Editing a minibinder against a DUF2891 domain-containing protein

The target, a DUF2891 domain-containing protein or one domain of it: MYYTSYNDISKSFLMYLSSLRRRFASLALSCIHREYPNKIAHVLTSDADVQAPRHLTPVFFGCFDWHSAVHGHWLLARLGRIDKNLTGECRQALRQSLIKEKLQGEVEYVSGEQRQAFERPYGLAWLLQLVMELDEYMKEQEKQNDDVIMISLNNIMRKKNMFLFN

The starting minibinder, 82 residues long: NKKMERIARTVIDELESRGLYDAAEQIREEFENTDDAEDFIDFIVDYAEDNADDFWGGDDDDDSDAFAFMFAVLFVLVEILD

A model of the two together, with the target as the first chain:
């Protein structure tokens, strides 16, 4: 039996692309919840500022530093939206990070005294990218998660976004 | 051929915009020695995976550039291949 090779070339590339996306996801999954080694730089105003990374920034505590943790979450949010074979794995990892109590702690951290320069402008630009990606994800999910997660992340962005360009 | 050139230009531009000039030069050098787009993409991803493994294994000095490189490259590749 004779077949045209037209669809075979397209399917081979799609399989390759799918394997690449899984490698991308594995890189982010390997680090977003891996707390150490870690580099935190902030002004200490009391003993409360001397804690483990997961207690200071409970959402974004992995990947060595805060902005890399934000990058990793962005990547998983994007991959979970564009590749259905990765949706479950990516969504599960995001749900471990994006829970009410951790988000509240993150807002409190970035709102703390002497935190105006925290991760400006680079890390906060990536937080914007993550928020935009999660917004698209929530729209595709029929608006069920637009209250706690998006409100918390938007509060972080509002407090910091006006300083990204100055 | 054209696909590989677009990938190389975009990756190099992104790395340079982040100050990762040594990594950008290494990508440029591999582009000149590779004539297949999938082999080129695999090199970039292998390089990111190796840097991450070296970092977690404690073989690197504490080079946070490994994560900056990794996510810069993955950002570009996800966008181009979308």
């Amino acid at each position: 039996m004779y077949y045209t090779s037209y669809n075979d070339i397209s399917k081979s590339f799609l399989m390759y692309l799918s394997s690449l996306r899984r490698r991308f996801a594995s890189l982010a999954l390997s680090c977003i919840h891996r707390e150490y080694p870690n580099k935190i730089a902030h002004v200490l105003t009391s003993d409360a500022d001397v804690q483990a990374p997961r207690h200071l920034t409970p959402v974004f505590f992995g990947c060595f530093d805060w902005h890399s943790a934000v990058h990793g979450h962005w990547l998983l949010a994007r991959l979970g939206r564009i590749d259905k074979n990765l949706t479950g794995e990516c969504r599960q990892a995001l749900r471990q990070s994006l829970i009410k109590e951790k988000l509240q702690g993150e807002v409190e951290y970035v709102s703390g005294e002497q935190r105006q320069a925290f991760e400006r402008p680079y890390g906060l630009a990536w937080l914007l990218q993550l928020v935009m990606e999660l917004d698209e994800y929530m729209k595709e999910q029929e608006k069920q998660n637009d209250d706690v997660i998006m409100i918390s992340l938007n509060n972080i962005m509002r407090k910091k976004n006006m300083f990204l360009f100055n | 051929n054209k696909k590989m050139e677009r990938i190389a230009r975009t990756v190099i531009d992104e790395l340079e915009s982040r100050g990762l000039y040594d990594a950008a030069e290494q990508i440029r050098e591999e582009f000149e020695n590779t004539d297949d787009a999938e082999d080129f993409i695999d090199f970039i991803v292998d390089y990111a995976e190796d840097n991450a493994d070296d970092f977690w294994g404690g073989d690197d000095d504490d080079d946070s550039d490994a994560f900056a490189f990794m996510f810069a490259v993955l950002f570009v590749l996800v966008e181009i291949l979308d």

The site is mostly helical. Target Leu20, Phe24, Leu27 and Leu75 offer a hydrophobic surface, while Arg21, Arg23 and Arg78 supply positive charge. The binder meets it mainly with its third and fourth helices. Each variant edits the incumbent, the best binder so far. However plausible, all structures and outcomes here are computational predictions, not measurements.

What happens with tyrosine in place of Phe71 and valine in place of Glu79?

Prediction: The variant scores below the incumbent. On the fourth helix, Tyr71 keeps most of the old ring's neighbors but trades target Cys63 for Leu75, and Val79 gives up a salt bridge to target Arg78. Either edit could be responsible.

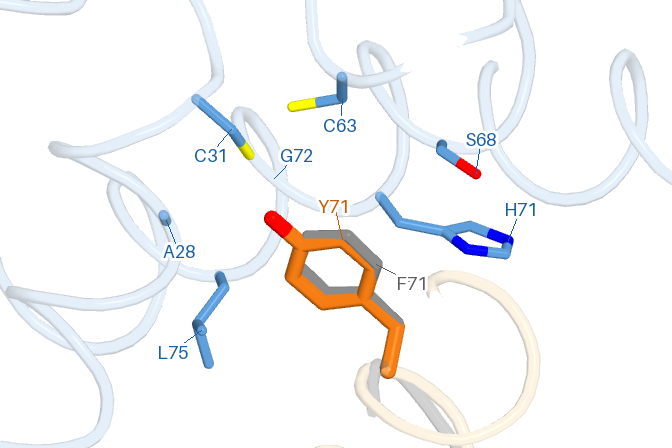
Tyrosine (orange) in place of Phe71 (gray), with target residues including Cys31, Cys63 and His71 in blue. Throughout, dashed lines are the polar contacts of just the one model drawn; the description keeps to bonds found in a majority of the models.

How about leucine in place of Lys3 and lysine in place of Leu74?

Prediction: This is expected to hurt badly. Position 3 hardly reaches the target, but Leu74 nestles against target Phe24, Leu27 and Leu75. Lysine turns instead to target Trp74 and Trp126, probably because a charge is costly in that oily patch.

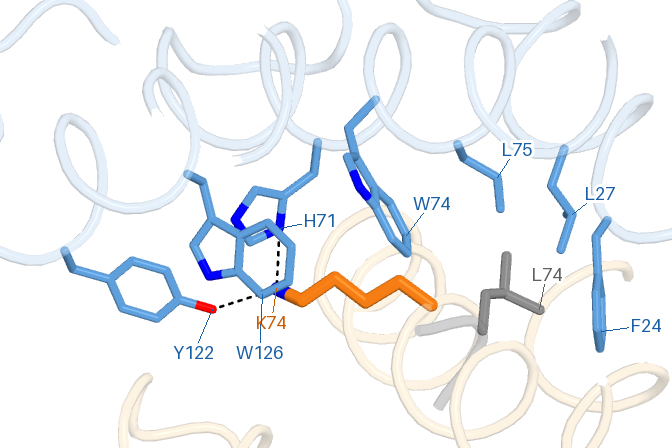
Lysine in place of Leu74, with target Phe24, Leu27, Trp74 and Trp126.

What follows from glutamine in place of Glu38 and proline in place of Asp42?

Prediction: The pair is computed to be highly unfavorable. Both original residues hydrogen-bond to target Tyr16, and Asp42 also pairs with target Arg23. The variant cannot be placed reliably, perhaps because proline disrupts the third helix.

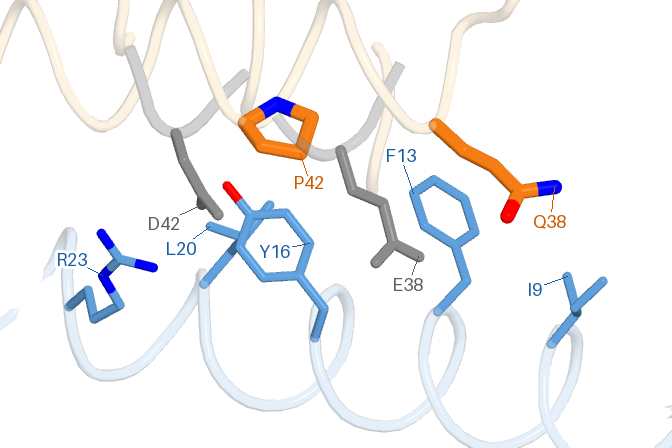
Glutamine in place of Glu38 and proline in place of Asp42, with target Tyr16 and Arg23.

What about aspartate in place of Ala68 and leucine in place of Glu79?

Prediction: The variant is superior by the score and becomes the incumbent. Ala68 has no steady partner, whereas aspartate hydrogen-bonds to target His67, despite the nearby negative charge of target Asp65. Leu79 only brushes target Arg78, and binder Asp82 gains a salt bridge to target Arg21. The new polar contacts may outweigh the lost bridge, though neither edit is tested alone.

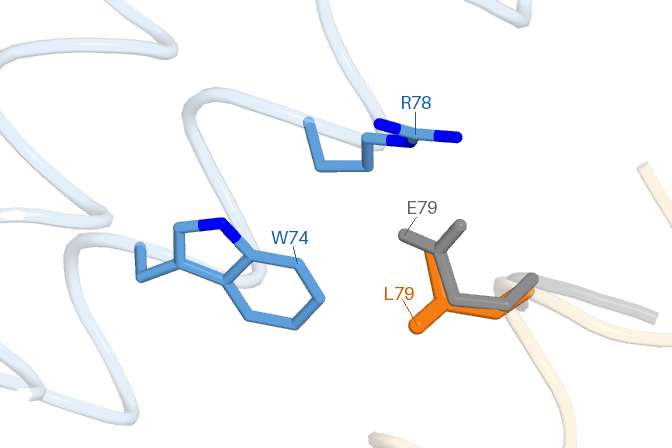
Leucine in place of Glu79, with target Trp74 and Arg78.

How do glutamate in place of Arg18 and methionine in place of Val78 fare?

Prediction: Together they are computed to be unfavorable. Position 18, on the first helix, makes only glancing contact before and after. Methionine keeps valine's partners, target Phe24 and Leu75, and adds target Trp74, Arg78 and Leu79. The contacts do not explain the decline.

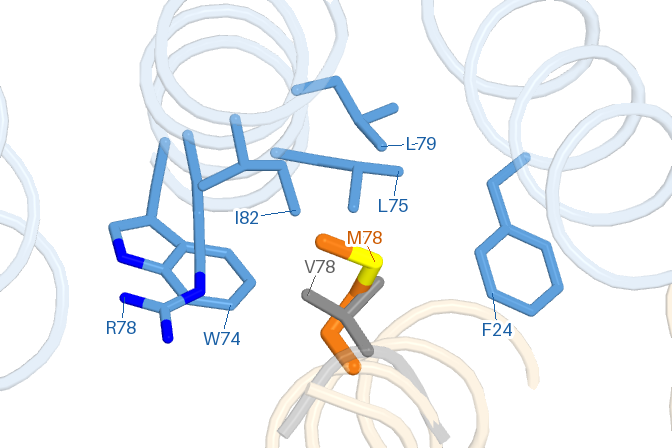
Methionine in place of Val78, with target Phe24, Trp74, Leu75 and Arg78.

What comes of glycine in place of Phe67 and tyrosine in place of Val78?

Prediction: The variant scores far below the incumbent, and its placement is uncertain. Glycine removes a ring that rests on target Cys31, Cys63 and Phe64, and may loosen the helix. Tyrosine may also be too bulky for valine's spot.

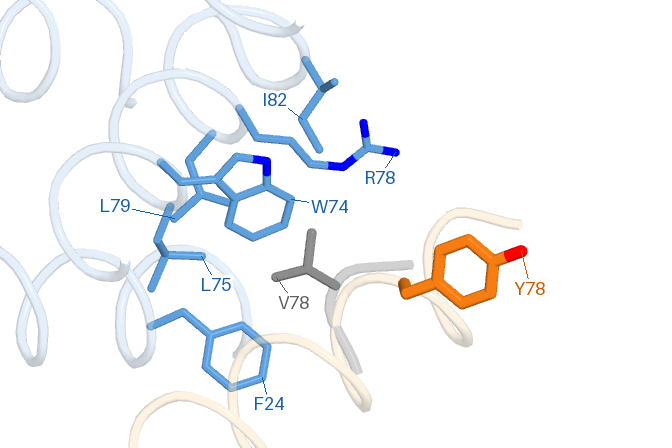
Tyrosine in place of Val78, with target Phe24, Leu75 and Arg78.

And arginine in place of Trp56, with glutamine in place of Leu77?

Prediction: These edits are expected to hurt greatly. Trp56 lies against target Cys31, Arg34 and Pro37, and Leu77 against target Phe24. No dependable complex emerges, plausibly because two hydrophobic contacts turn polar and arginine faces another positive charge.

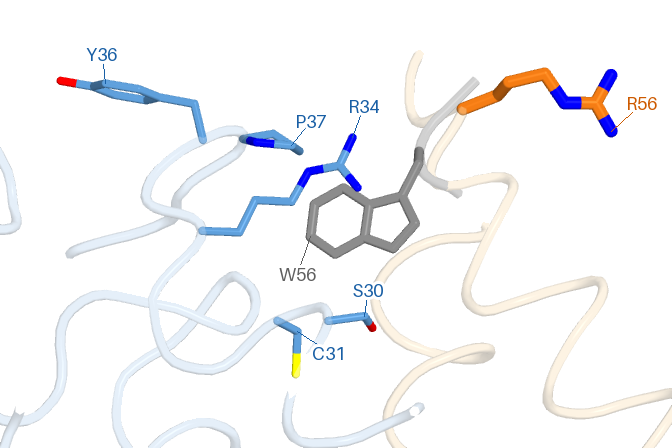
Arginine in place of Trp56, laid onto the earlier design's pose, with target Cys31, Arg34 and Pro37.

What do glutamine in place of Asp46 and arginine in place of Phe75 do?

Prediction: The score is essentially unchanged, and the incumbent stays. Gln46 loses a salt bridge to target Arg23. Arg75 keeps phenylalanine's partners, target Trp74 and Trp126, perhaps because aromatic faces accommodate a cation well.

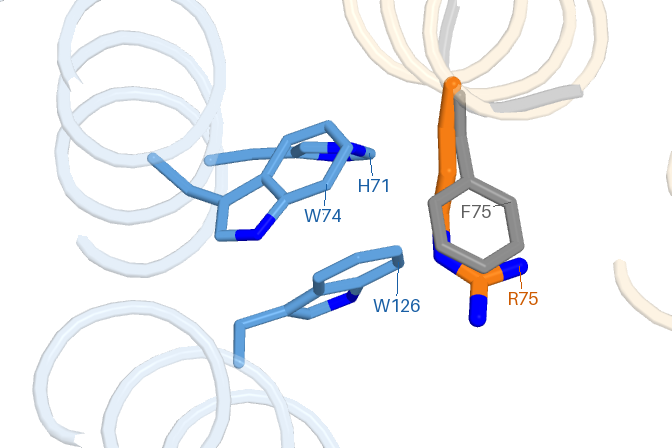
Arginine in place of Phe75, with target His71, Trp74 and Trp126.

How about alanine in place of Val45 and serine in place of Asp82?

Prediction: This variant is inferior by the score. Alanine scarcely reaches target Arg23 and Phe24, which valine covers. At the binder's tip, serine replaces salt bridges to target Arg21 and Arg78 with a hydrogen bond to the latter. Contacts gained elsewhere apparently fail to compensate.

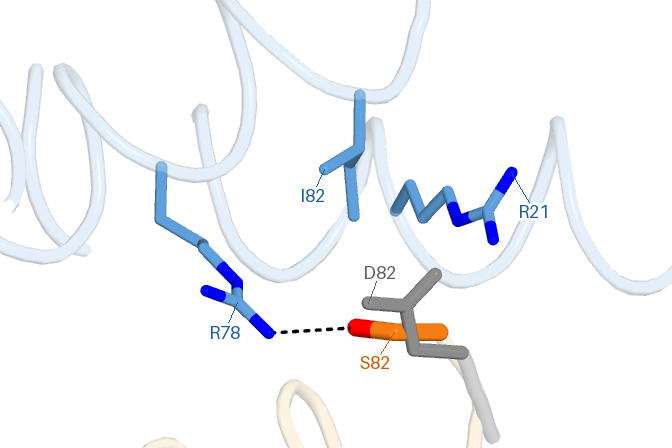
Serine in place of Asp82, with target Arg21, Arg78 and Ile82.

What if serine in place of Asp82 comes with glutamate in place of Asp46?

Prediction: Again the result is computed to be unfavorable. Glu46 keeps its charge but loses the bridge to target Arg23, and Ser82 only grazes its neighbors. Two setbacks sharing serine suggest that Asp82 matters, without proving it.

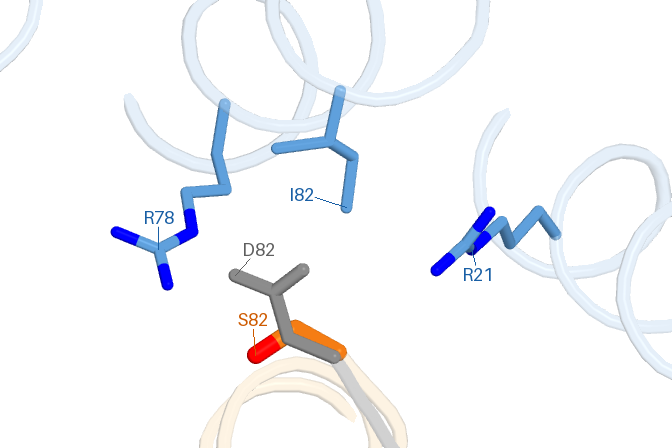
Serine in place of Asp82, beside target Arg21, Arg78 and Ile82.

What happens with arginine in place of Phe67 and isoleucine in place of Leu79?

Prediction: The pair scores far below the incumbent. Position 79 stays marginal. Arg67 retains target Phe64 but loses target Cys31 and Cys63, and binder Phe71 loses both cysteines too. Charge may unsettle this nonpolar cluster.

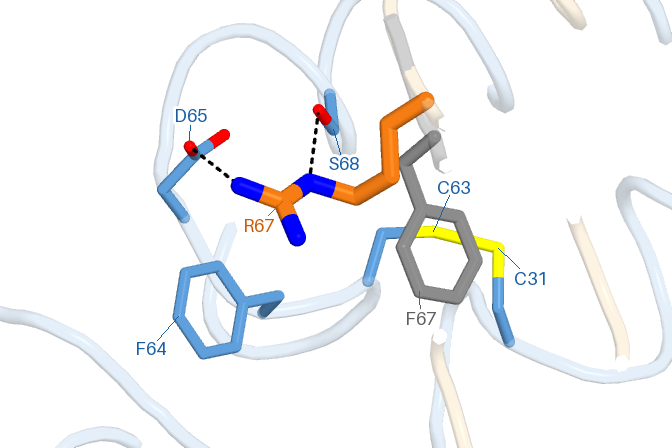
Arginine in place of Phe67, with target Cys31, Cys63 and Phe64.

What about phenylalanine in place of Glu38 and valine in place of Phe71?

Prediction: By the score, this is far inferior, and no reliable arrangement is found. Glu38 normally meets target Tyr16, while Phe71 spans target Cys31, Cys63, Ser68, His71 and Gly72. Valine is short and a poorer helix former, but either edit could contribute.

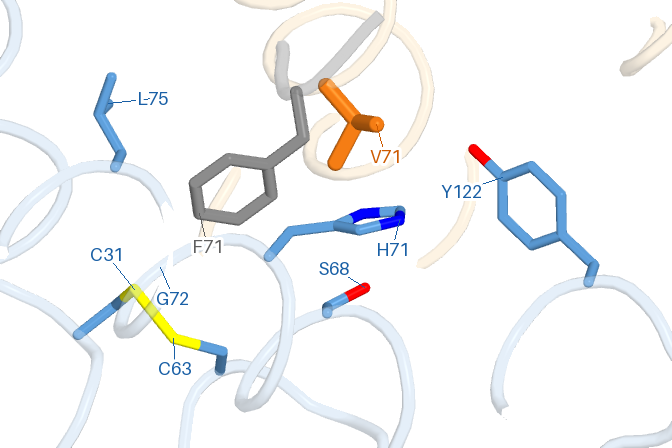
Valine in place of Phe71, with target Cys31, Cys63, Ser68 and His71.

How do lysine in place of Glu49 and phenylalanine in place of Leu74 fare?

Prediction: They are computed to be strongly unfavorable. Lys49 still touches target Leu27 but cannot pair with target Arg23. Phe74 keeps leucine's partners, yet binder Val78 loses target Leu75. Charge reversal and crowding are both plausible causes.

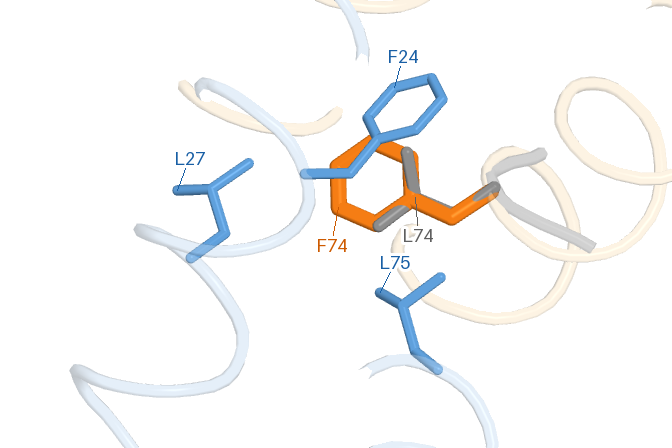
Phenylalanine in place of Leu74, with target Phe24, Leu27 and Leu75.

What follows from valine in place of Phe55 and proline in place of Asp63?

Prediction: The edits are expected to help, and both enter the incumbent. Val55 keeps target Pro37 but releases target Phe64. That ring now meets Pro63, where aspartate has no lasting contact. Proline may suit this spot early in the fourth helix, though the credit cannot be divided.

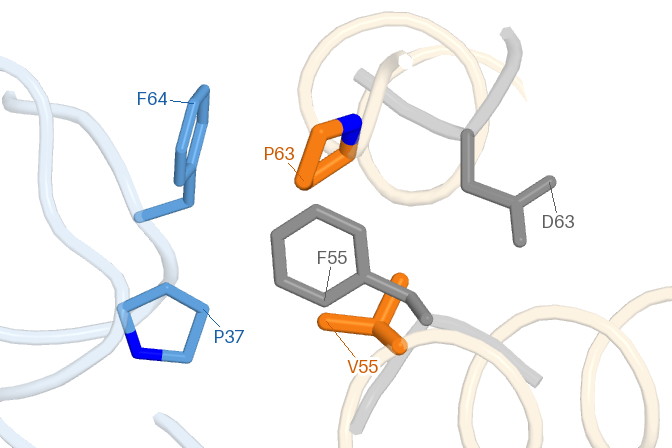
Valine in place of Phe55 and proline in place of Asp63, with target Pro37 and Phe64.

And leucine in place of Arg18, with tryptophan in place of Leu81?

Prediction: The variant scores below the incumbent. Leu18 swaps a hydrogen bond to target Tyr122 for nonpolar contact. Trp81 keeps target Leu17 and adds Phe13, but binder Asp82 loses its bridge to target Arg21. The polar losses may outweigh the extra packing.

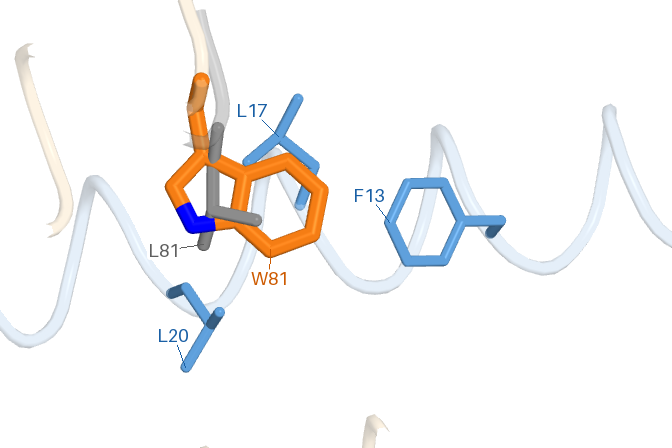
Tryptophan in place of Leu81, with target Phe13, Leu17 and Leu20.

What do valine in place of Phe67 and leucine in place of Phe71 do?

Prediction: They are computed to be about neutral and are not kept. Both positions lose target Cys31 and Cys63, with Val67 retaining target Phe64 and Leu71 retaining target Ser68 and His71. Binder Trp56 picks up target Cys63, which may compensate.

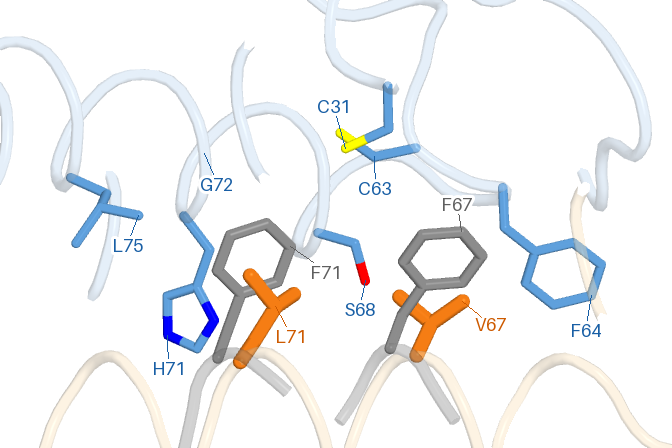
Valine in place of Phe67 and leucine in place of Phe71, with target Cys31, Cys63, Phe64 and His71.

What comes of histidine in place of Leu77 and alanine in place of Leu81?

Prediction: This is expected to hurt severely. The leucines cover target Phe24 and Leu17, respectively. With a more polar residue and a smaller one, the binder has no trustworthy placement, possibly for want of that hydrophobic contact.

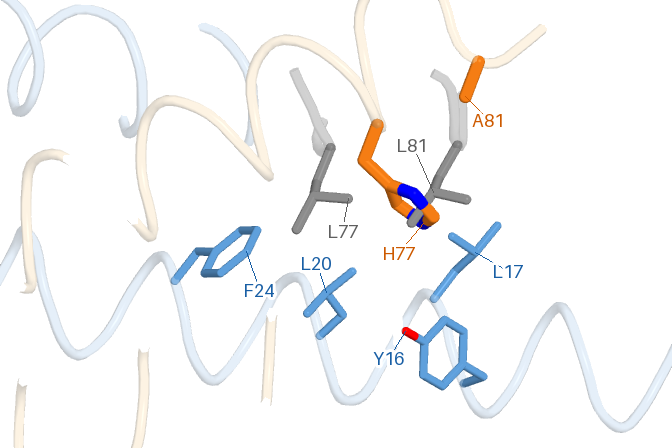
Histidine in place of Leu77 and alanine in place of Leu81, with target Leu17 and Phe24.

The best design scores far above the start and has a confidently predicted interface. It carries valine in place of Phe55, proline in place of Asp63, aspartate in place of Ala68 and leucine in place of Glu79.

Its sequence: NKKMERIARTVIDELESRGLYDAAEQIREEFENTDDAEDFIDFIVDYAEDNADDVWGGDDDDPSDAFDFMFAVLFVLVLILD

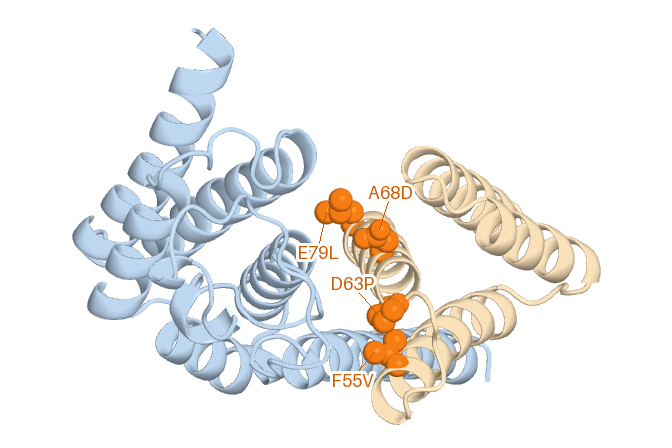
The final complex, with the target pale blue, the binder pale orange and side chains that differ from the start as orange spheres.

Because the edits come in pairs, lessons about single positions are inferences. The predictions favor a hydrophobic binder face, with Val45, Leu74, Leu77 and Val78 around target Phe24, and Leu81 on target Leu17. Binder Trp56, Phe67 and Phe71 cover the cysteine patch, although smaller nonpolar residues at 67 and 71 can be tolerated together. Binder Val55 with Pro63 suits the target's loops, and position 75 appears to accept a ring or an arginine.

Around that core, the predictions favor binder acids at 42 and 49 for target Arg23, at 82 for target Arg21 and Arg78, and at 68 for target His67, along with Arg18 near target Tyr122. They disfavor variants that put positive charge at binder 49, 56, 67 or 74, polar residues at 77, extra bulk at 74, 78 or 81, or helix breakers at 42 or 67.